Antibody side chains at the surface of a DUF2190 protein

A lone aspartate, set in a short helix, stood out in a binding site made largely of loops rich in alanine and glycine. The site belonged to a DUF2190 family protein from Comamonas, and the binder was an antibody Fv. All structures and changes in binding described here were predicted, not measured.

Target: MANKFYPKGAQKLLSGAINFSADTIKAVLVPAAYVYSDTHEFLSDLGAVVGAAVELQNKVVTGGVFDADDISFGAVAAGSTVKAIALFKDTGSAATSPLLAYYDVVTGFPFSTNGSEVSTPWSDGPAKILSLV

Starting binder: VH: QVQLQQSGPRLVRPSQTLSLTCAISGDSISSEGIAWSWIRQSPSRGLEWLGRTVVYEEVRNDYAVSVKSRITVNPDTSRNQFTLQLNSVTPEDTALYYCARIKETEETFVEYIDYWGQGTLVTVSS VL: QSALTQPASVSGSPGQSITISCTGTSSDVGGYLYVSWYQQHPDKAPKVLLYENSKRPSGVSSRFSGSKSGNTASLTISGLQAEDQADYHCSSFLPGGTHVFGGGTKLTVL

This is the structural model for those sequences.
């Protein structure tokens, strides 16, 4: 998996506005039509997402590396093409929920949804989900 | 029950500022998952979204590109209302103006309009 | 232009079903994943009929149903009634926190 921080999310991380351990961090499936931009800051900048957001559980921050349990998006209705996963901090509104990370180099991506379960195991490599080092 | 009540002048001279107010009852301007919007309707352009304000955690505004240089949407939490200001109007700004509540869906984060104000016909003329 | 395309008018007889289309483009697919539909009677504000392509808010008749295939969303009105005569607008939520409307469809009940 390739990591790409949203610049505005990284700014909030470095300024202490986001705490990966304490904050609610969620993942979403990003539709094929979304075009990544360094100017994107909040979840609503994606427009609609595919399926439901999933909260990361058992988060661990060690030595500048962030990890969590693998996640399942559950069954995802047919008819969408997914090209990426995005992470965000959930504040209760997509318009104010900061975007954190964008993953478009994922095994099996892009793919078309068919009503089956969609799962994404996080990397077991030294960078895990995200690494500052 | 949510109700949106609009007020403001119905005639505005070219080059002046169009200003409208939307008062909210049955909900709070700061409600989670809610945005507050201005939309206009004219025979030549149909329905046209102008912008929205979100007042939860922080104030965030987004505006349509076509009016972005001239528009301001201001929330007023103490009066539970929000305003439209559109600067430097021309006769092309003549339209029926609506305020609206936008609701965010829980699963897909789609925004849609679930309540509309009564509409205010604003004429821009000398 | 990224506007949604609707037929200018459709007509039907009482008791029949009619369908109104709303078509986006592949260049706007992110915002066209989900559409909402609004009914507007003459001299009245619009009222939401459907959101997320097919979901009905409380109080909207089950005669109104929706679907989407590719870049085209459809509103179907079954058991057509005289009071269904109105303008119908589709809308989509686009990337960047913005909204777009279709041109509107006038439904005439004959």
């Amino acid at each position: 998996m390739a990591n790409k921080f949203y610049p505005k999310g990284a700014q909030k991380l470095l300024s202490g506005a986001i705490n990966f351990s304490a904050d609610t961090i969620k993942a979403v499936l990003v539709p094929a039509a979304y075009v990544y931009s360094d100017t994107h800051e909040f979840l609503s900048d994606l427009g609609a997402v595919v399926g439901a957001a999933v909260e990361l559980q058992n988060k661990v921050v060690t030595g500048g590396v962030f990890d969590a349990d693998d996640i399942s998006f559950g069954a995802v209705a047919a008819g969408s093409t997914v090209k990426a996963i995005a992470l965000f901090k959930d504040t209760g509104s997509a318009a104010t929920s900061p975007l954190l990370a964008y993953y478009d180099v994922v095994t099996g991506f892009p793919f078309s949804t068919n009503g089956s379960e969609v799962s994404t195991p996080w990397s077991d490599g030294p960078a895990k989900i995200l690494s500052l080092v | 029950q949510v109700q949106l009540q609009q007020s403001g002048p119905r005639l505005v001279r070219p080059s002046q500022t169009l200003s409208l107010t939307c008062a909210i009852s049955g909900d709070s301007i700061s409600s989670e998952g809610i945005a507050w919007s201005w939309i206009r309707q004219s025979p030549s352009r149909g329905l046209e979204w102008l912008g929205r304000t979100v007042v939860y955690e922080e104030v965030r505004n987004d505006y349509a590109v076509s009016v972005k240089s001239r528009i301001t949407v201001n929330p007023d939490t103490s009066r539970n209302q929000f305003t439209l200001q559109l600067n430097s109007v021309t006769p092309e700004d003549t339209a029926l103006y609506y305020c609206a509540r936008i609701k965010e869906t829980e699963e897909t984060f789609v925004e849609y309009i679930d309540y509309w104000g009564q509409g205010t016909l604003v004429t821009v003329s000398s | 232009q990224s506007a949604l395309t609707q037929p200018a008018s459709v007509s039907g007889s009482p008791g029949q079903s009619i369908t109104i289309s709303c078509t986006g483009t592949s260049s706007d697919v992110g915002g066209y994943l989900y559409v909402s539909w609004y009914q507007q009677h003459p001299d009245k504000a619009p009222k939401v009929l459907l959101y997320e392509n097919s979901k009905r808010p409380s109080g909207v008749s089950s005669r109104f149903s929706g679907s989407k295939s590719g870049n085209t969303a459809s509103l179907t009105i079954s058991g057509l009634q005289a009071e269904d005569q109105a303008d119908y607008h589709c809308s989509s939520f686009l990337p960047g926190g913005t909204h777009v409307f279709g041109g509107g469809t006038k439904l005439t009940v004959l």

Numbering ran sequentially along each chain rather than by an antibody scheme, with binder residues marked VH or VL. Each round compared one swap with the baseline, the best design up to that point.

Round 1 tested VL Y34->T in CDR-L1, where the tyrosine lay against target A48. With this swap, predicted binding stayed put. Threonine made no lasting contact, while VH V54 and VH Y56 picked up contacts around target T91 and T96. The ring seemed dispensable, but the baseline was kept.

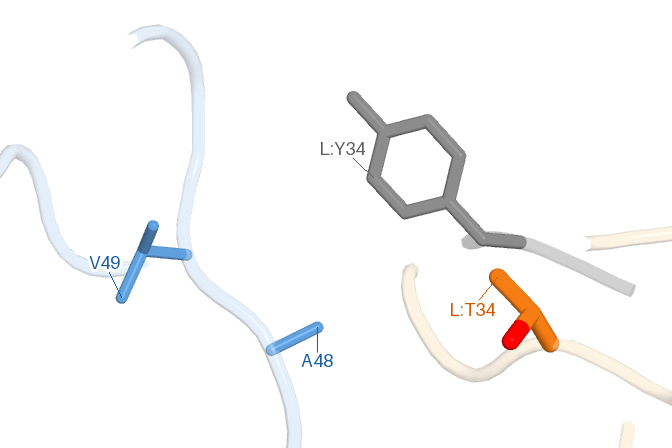
VL Y34->T near target A48 and V49, with the old side chain gray, the new one orange and target residues blue. Only one of the repeated predictions is pictured each time, with dashes for its possible hydrogen bonds; the text goes by what most predictions agree on, which may be fewer bonds.

Round 2 made VL Y32->L, at a CDR-L1 position with no stable hold on the target. The sequence containing it was predicted to bind more tightly and became the baseline. Leucine had no stable contact either, so the contacts did not explain the gain.

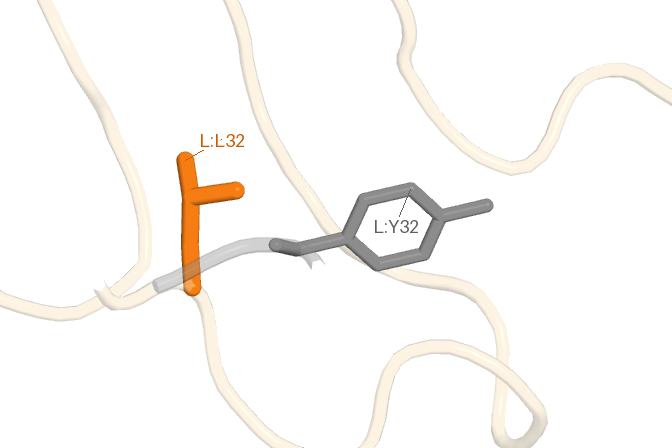
VL Y32->L, with no target residue near enough to draw.

Round 3 tried VL P95->Y in CDR-L3, where proline rested on target Y34 and L46. The variant was modelled to be about as good a binder as the baseline and was not adopted. Tyrosine kept those partners and added target A33 and V35, so extra contact at this spot apparently bought little.

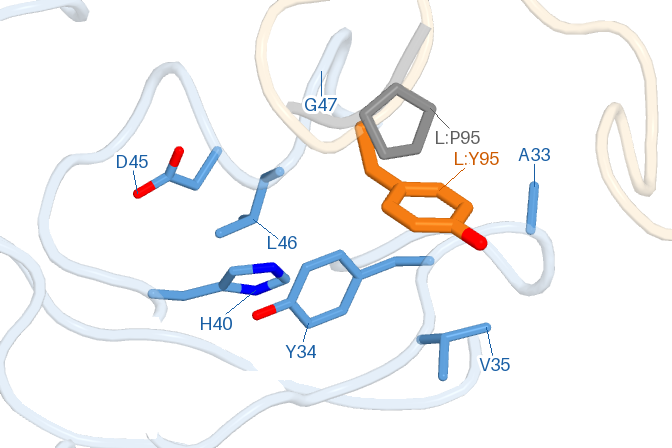
VL P95->Y beside target A33, Y34, V35 and L46.

Round 4 introduced VL L33->Y in CDR-L1, whose leucine nestled against target P31, A48 and V50. With this swap made, the binder was expected to bind far worse. No reliable bound arrangement emerged. The larger ring may not have fitted this small nonpolar patch.

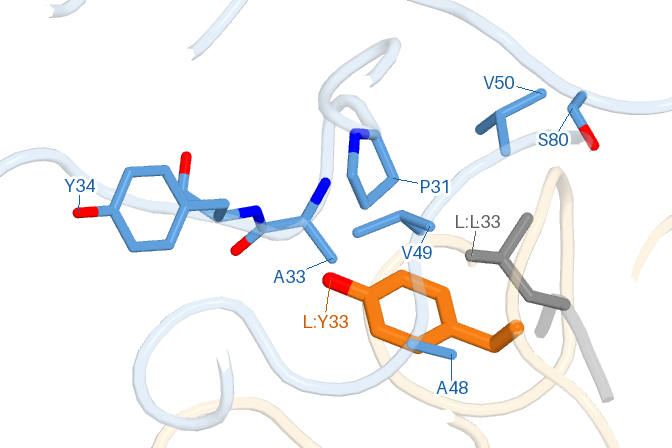
VL L33->Y, laid onto the earlier design's pose, near target P31, A48 and V50.

Round 5 tested VL L33->T, putting a smaller, partly polar residue opposite the same patch. Given this swap, the binder was predicted to bind far worse. The complex could not be placed with confidence, and a plausible reason was that threonine lacked leucine's nonpolar reach.

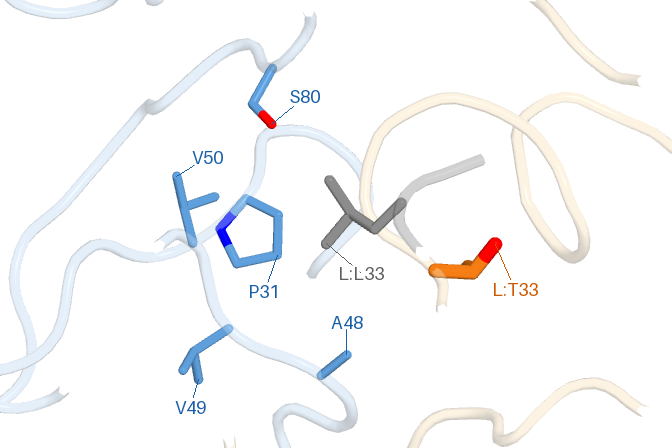
VL L33->T with target P31, A48, V50 and S80.

Round 6 turned to CDR-H3 with VH E104->I. The glutamate lay against target S93 and A94 and hydrogen-bonded to the backbone of the latter. The predicted outcome was a large loss of affinity. Isoleucine held no steady contact, although new ones appeared elsewhere, at target V49 and G51. A carboxylate can accept a hydrogen bond from a backbone amide and a hydrocarbon cannot, which probably mattered here.

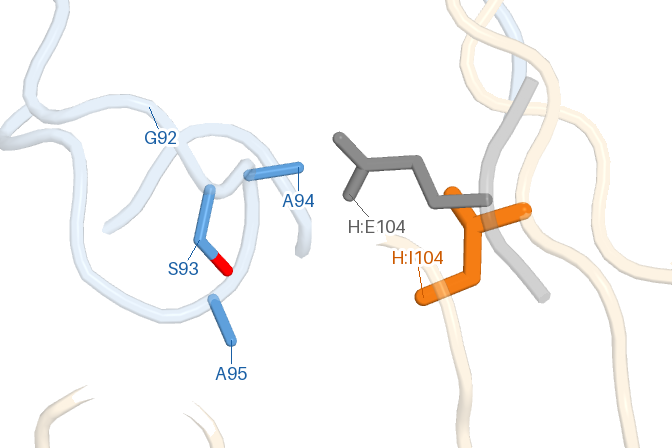
VH E104->I beside the target loop from G92 to A95.

Round 7 replaced the same backbone-binding glutamate through VH E104->L. Computed binding went down sharply, and no trustworthy pose was found. Leucine branches differently from isoleucine, so their shared result pointed more toward the missing polar group than toward shape.

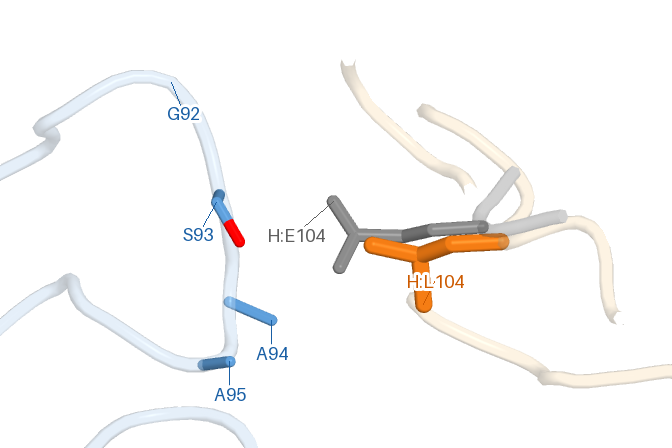
VH E104->L with target G92, S93, A94 and A95.

Round 8 made VH E107->W, where the CDR-H3 glutamate touched target A52. This sequence was predicted to bind more loosely. Tryptophan kept that contact and gained a backbone hydrogen bond with target A53, but target V49 lost both its backbone bond to VH T108 and its packing with VH F109. The bulky ring may have shifted the loop.

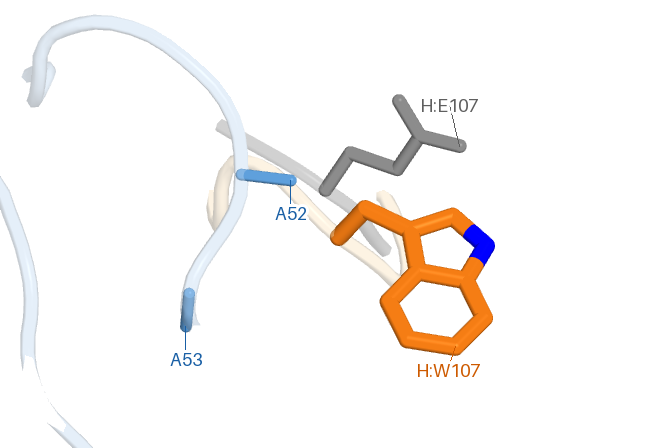
VH E107->W next to target A52 and A53.

Round 9 tried VH V110->W, at a CDR-H3 valine resting on target A48. The variant was modelled as a worse binder than the baseline. Tryptophan still met that alanine, and the loop gained contacts with target G51 and A53, so the contacts left the decline unexplained.

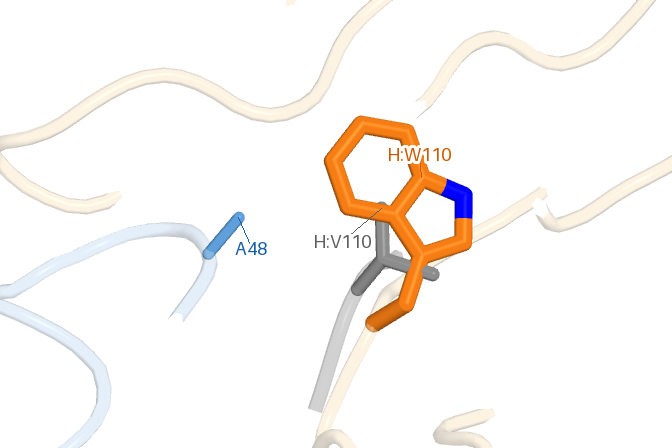
VH V110->W next to target A48.

Round 10 applied VL L33->S to the leucine that covered target P31, A48 and V50. Once it was made, the binder was expected to bind far worse. The prediction settled on no dependable complex. Tyrosine, threonine and serine had now all fared poorly, suggesting a need for a medium-sized, wholly nonpolar side chain.

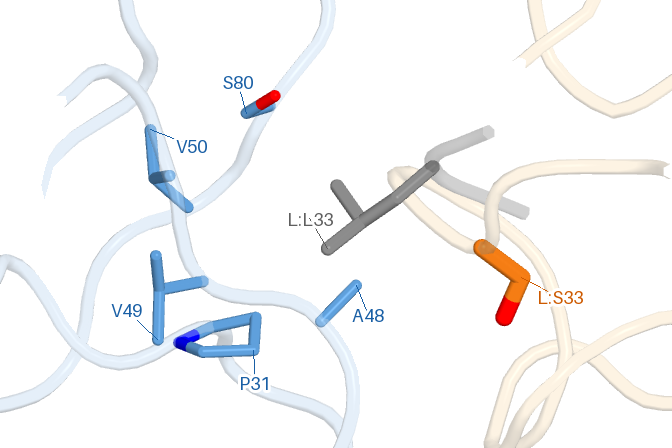
VL L33->S with target P31, A48 and V50.

Round 11 tested VH G33->K in CDR-H1, where glycine only grazed target G92 and S93. Given lysine, the binder was predicted to bind better, and this became the baseline. The new side chain lay along target G92 and hydrogen-bonded to its backbone, while the lysine's own backbone bonded to target S93. VH Y56 also gained a bond to the backbone of target T91. A long hydrogen-bond donor probably suited the exposed main chain of this loop.

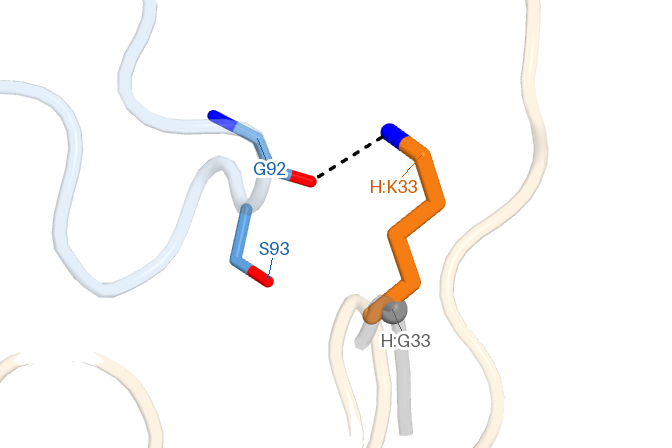
VH G33->K beside target G92 and S93.

Round 12 made VH F109->W in CDR-H3, where phenylalanine sat among target L43, V49, A53 and A94. The prediction was a large loss of affinity. Tryptophan reached target F88 but gave up target V49 and A53, and the backbone bond between VH T108 and target V49 disappeared. The nonpolar pocket seemed unable to take the larger ring without disturbing the loop.

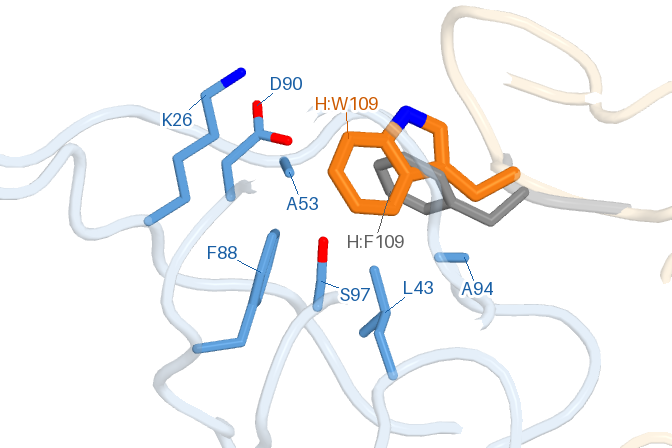
VH F109->W among target L43, A53, F88 and A94.

Round 13 tried VL F93->T in CDR-L3, whose ring lay over target S44 and G47. With this swap, modelled binding went down. Threonine made no persistent contact, VH V110 let go of target A48, and VL P95 left target L46. The ring probably supported its neighbours as well as covering the target.

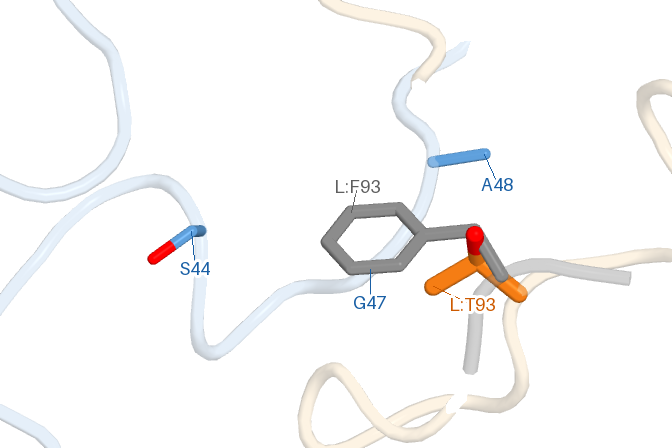
VL F93->T near target S44, G47 and A48.

Round 14 introduced VH E104->P at the glutamate bonded to the backbone of target A94. The sequence containing it was predicted to bind far more loosely. Proline touched only target S93, and target G92 lost contacts with VH E32, K33 and Y56. Like isoleucine and leucine, proline offered no side-chain acceptor, the likeliest common cause.

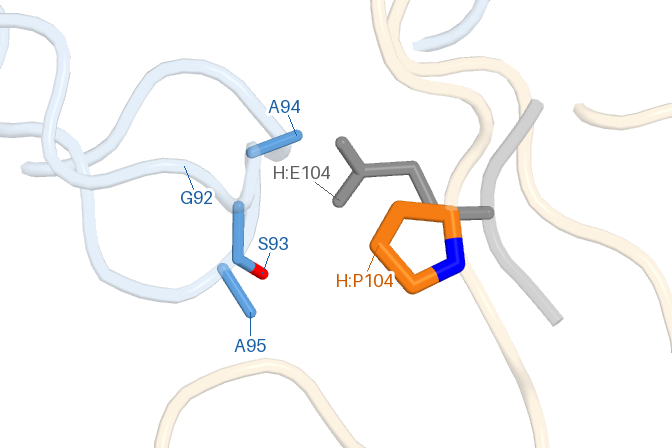
VH E104->P beside target G92, S93 and A94.

Round 15 used VL Y34->F to remove the hydroxyl from the ring resting on target A48. The variant was computed to be about as good a binder as the baseline, which stayed in place. Phenylalanine kept that contact. VL L32 gained a touch on the same alanine, while VL L33 drew away from target P31 and A48. The hydroxyl appeared to contribute little.

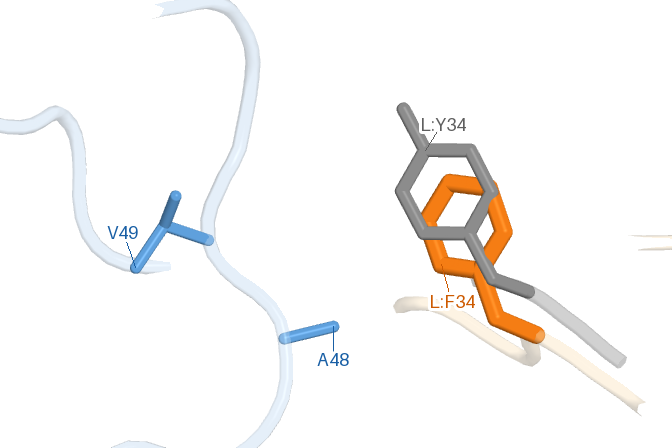
VL Y34->F near target A48 and V49.

Round 16 made VL G97->S in CDR-L3, where glycine shared a backbone hydrogen bond with target S44. With the swap made, the binder was expected to bind better, and it became the baseline. Serine hydrogen-bonded to both the backbone and the side chains of target S44 and D45, the helical aspartate. A small hydroxyl seemed well matched to this polar spot.

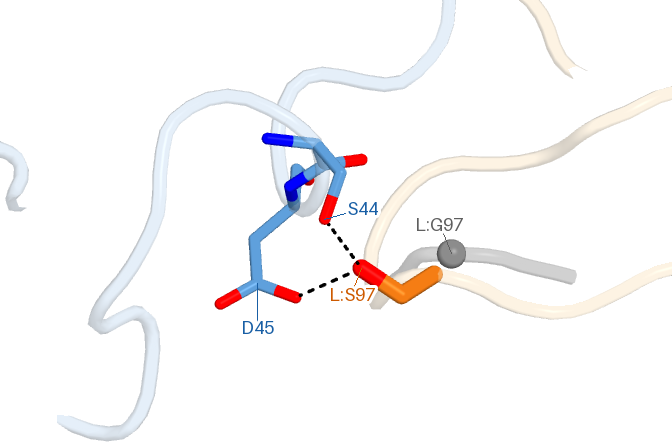
VL G97->S beside target S44 and D45.

Round 17 tested VH Y56->H in CDR-H2, where tyrosine bonded to the backbone of target T91 and leaned on target G92 and S93. Given histidine, the binder was predicted to bind much as before, so the baseline stood. Histidine lost the touch on target G92 but kept the rest, suggesting that either hydrogen-bonding ring could serve.

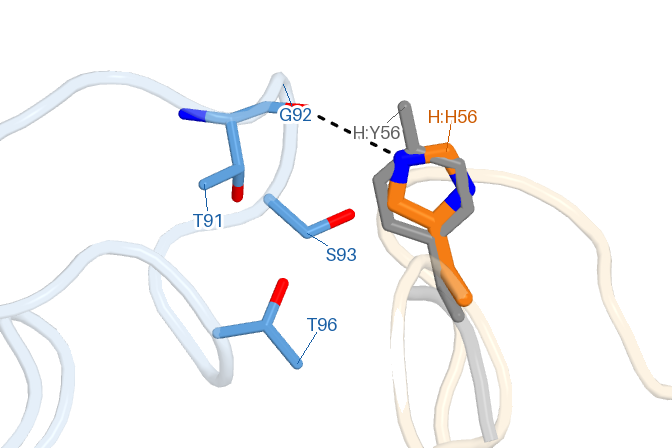
VH Y56->H with target T91, G92, S93 and T96.

The best design of the series carried VL Y32->L + VH G33->K + VL G97->S. It was predicted to bind far better than the start, with a confidently modelled interface.

Final binder: VH: QVQLQQSGPRLVRPSQTLSLTCAISGDSISSEKIAWSWIRQSPSRGLEWLGRTVVYEEVRNDYAVSVKSRITVNPDTSRNQFTLQLNSVTPEDTALYYCARIKETEETFVEYIDYWGQGTLVTVSS VL: QSALTQPASVSGSPGQSITISCTGTSSDVGGLLYVSWYQQHPDKAPKVLLYENSKRPSGVSSRFSGSKSGNTASLTISGLQAEDQADYHCSSFLPGSTHVFGGGTKLTVL

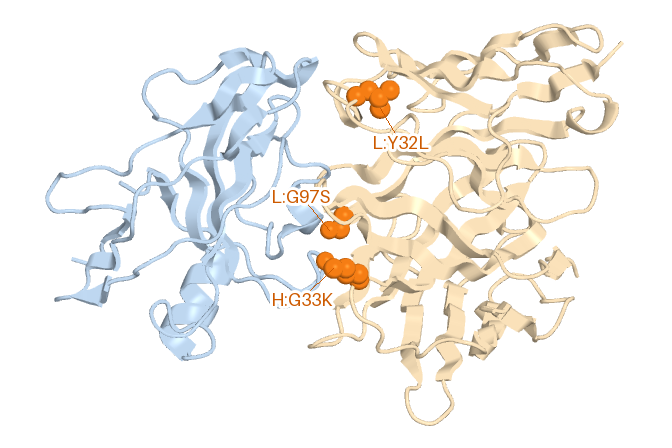
The whole final complex, with the target pale blue, the binder pale orange and side chains that differ from the start as orange spheres.

Taken together, the predictions favored polar side chains able to reach the target's exposed backbone. Along the target loop from T91 to A95, that meant glutamate at VH 104, lysine at VH 33, and tyrosine or histidine at VH 56. At target S44 and D45 it meant serine at VL 97, alongside a salt bridge from VH R60, which was never varied.

On the less polar surfaces, the predictions favored a close fit, with leucine at VL 33, phenylalanine at VH 109 and VL 93, and valine at VH 110. Leucine was also preferred at VL 32 for no evident reason, while VL 34 and VL 95 tolerated the swaps tried. The changes to avoid, on these predictions, were tryptophan at VH 107, 109 or 110, a hydroxyl-bearing residue at VL 33, threonine in place of the ring at VL 93, and a nonpolar replacement for the glutamate at VH 104.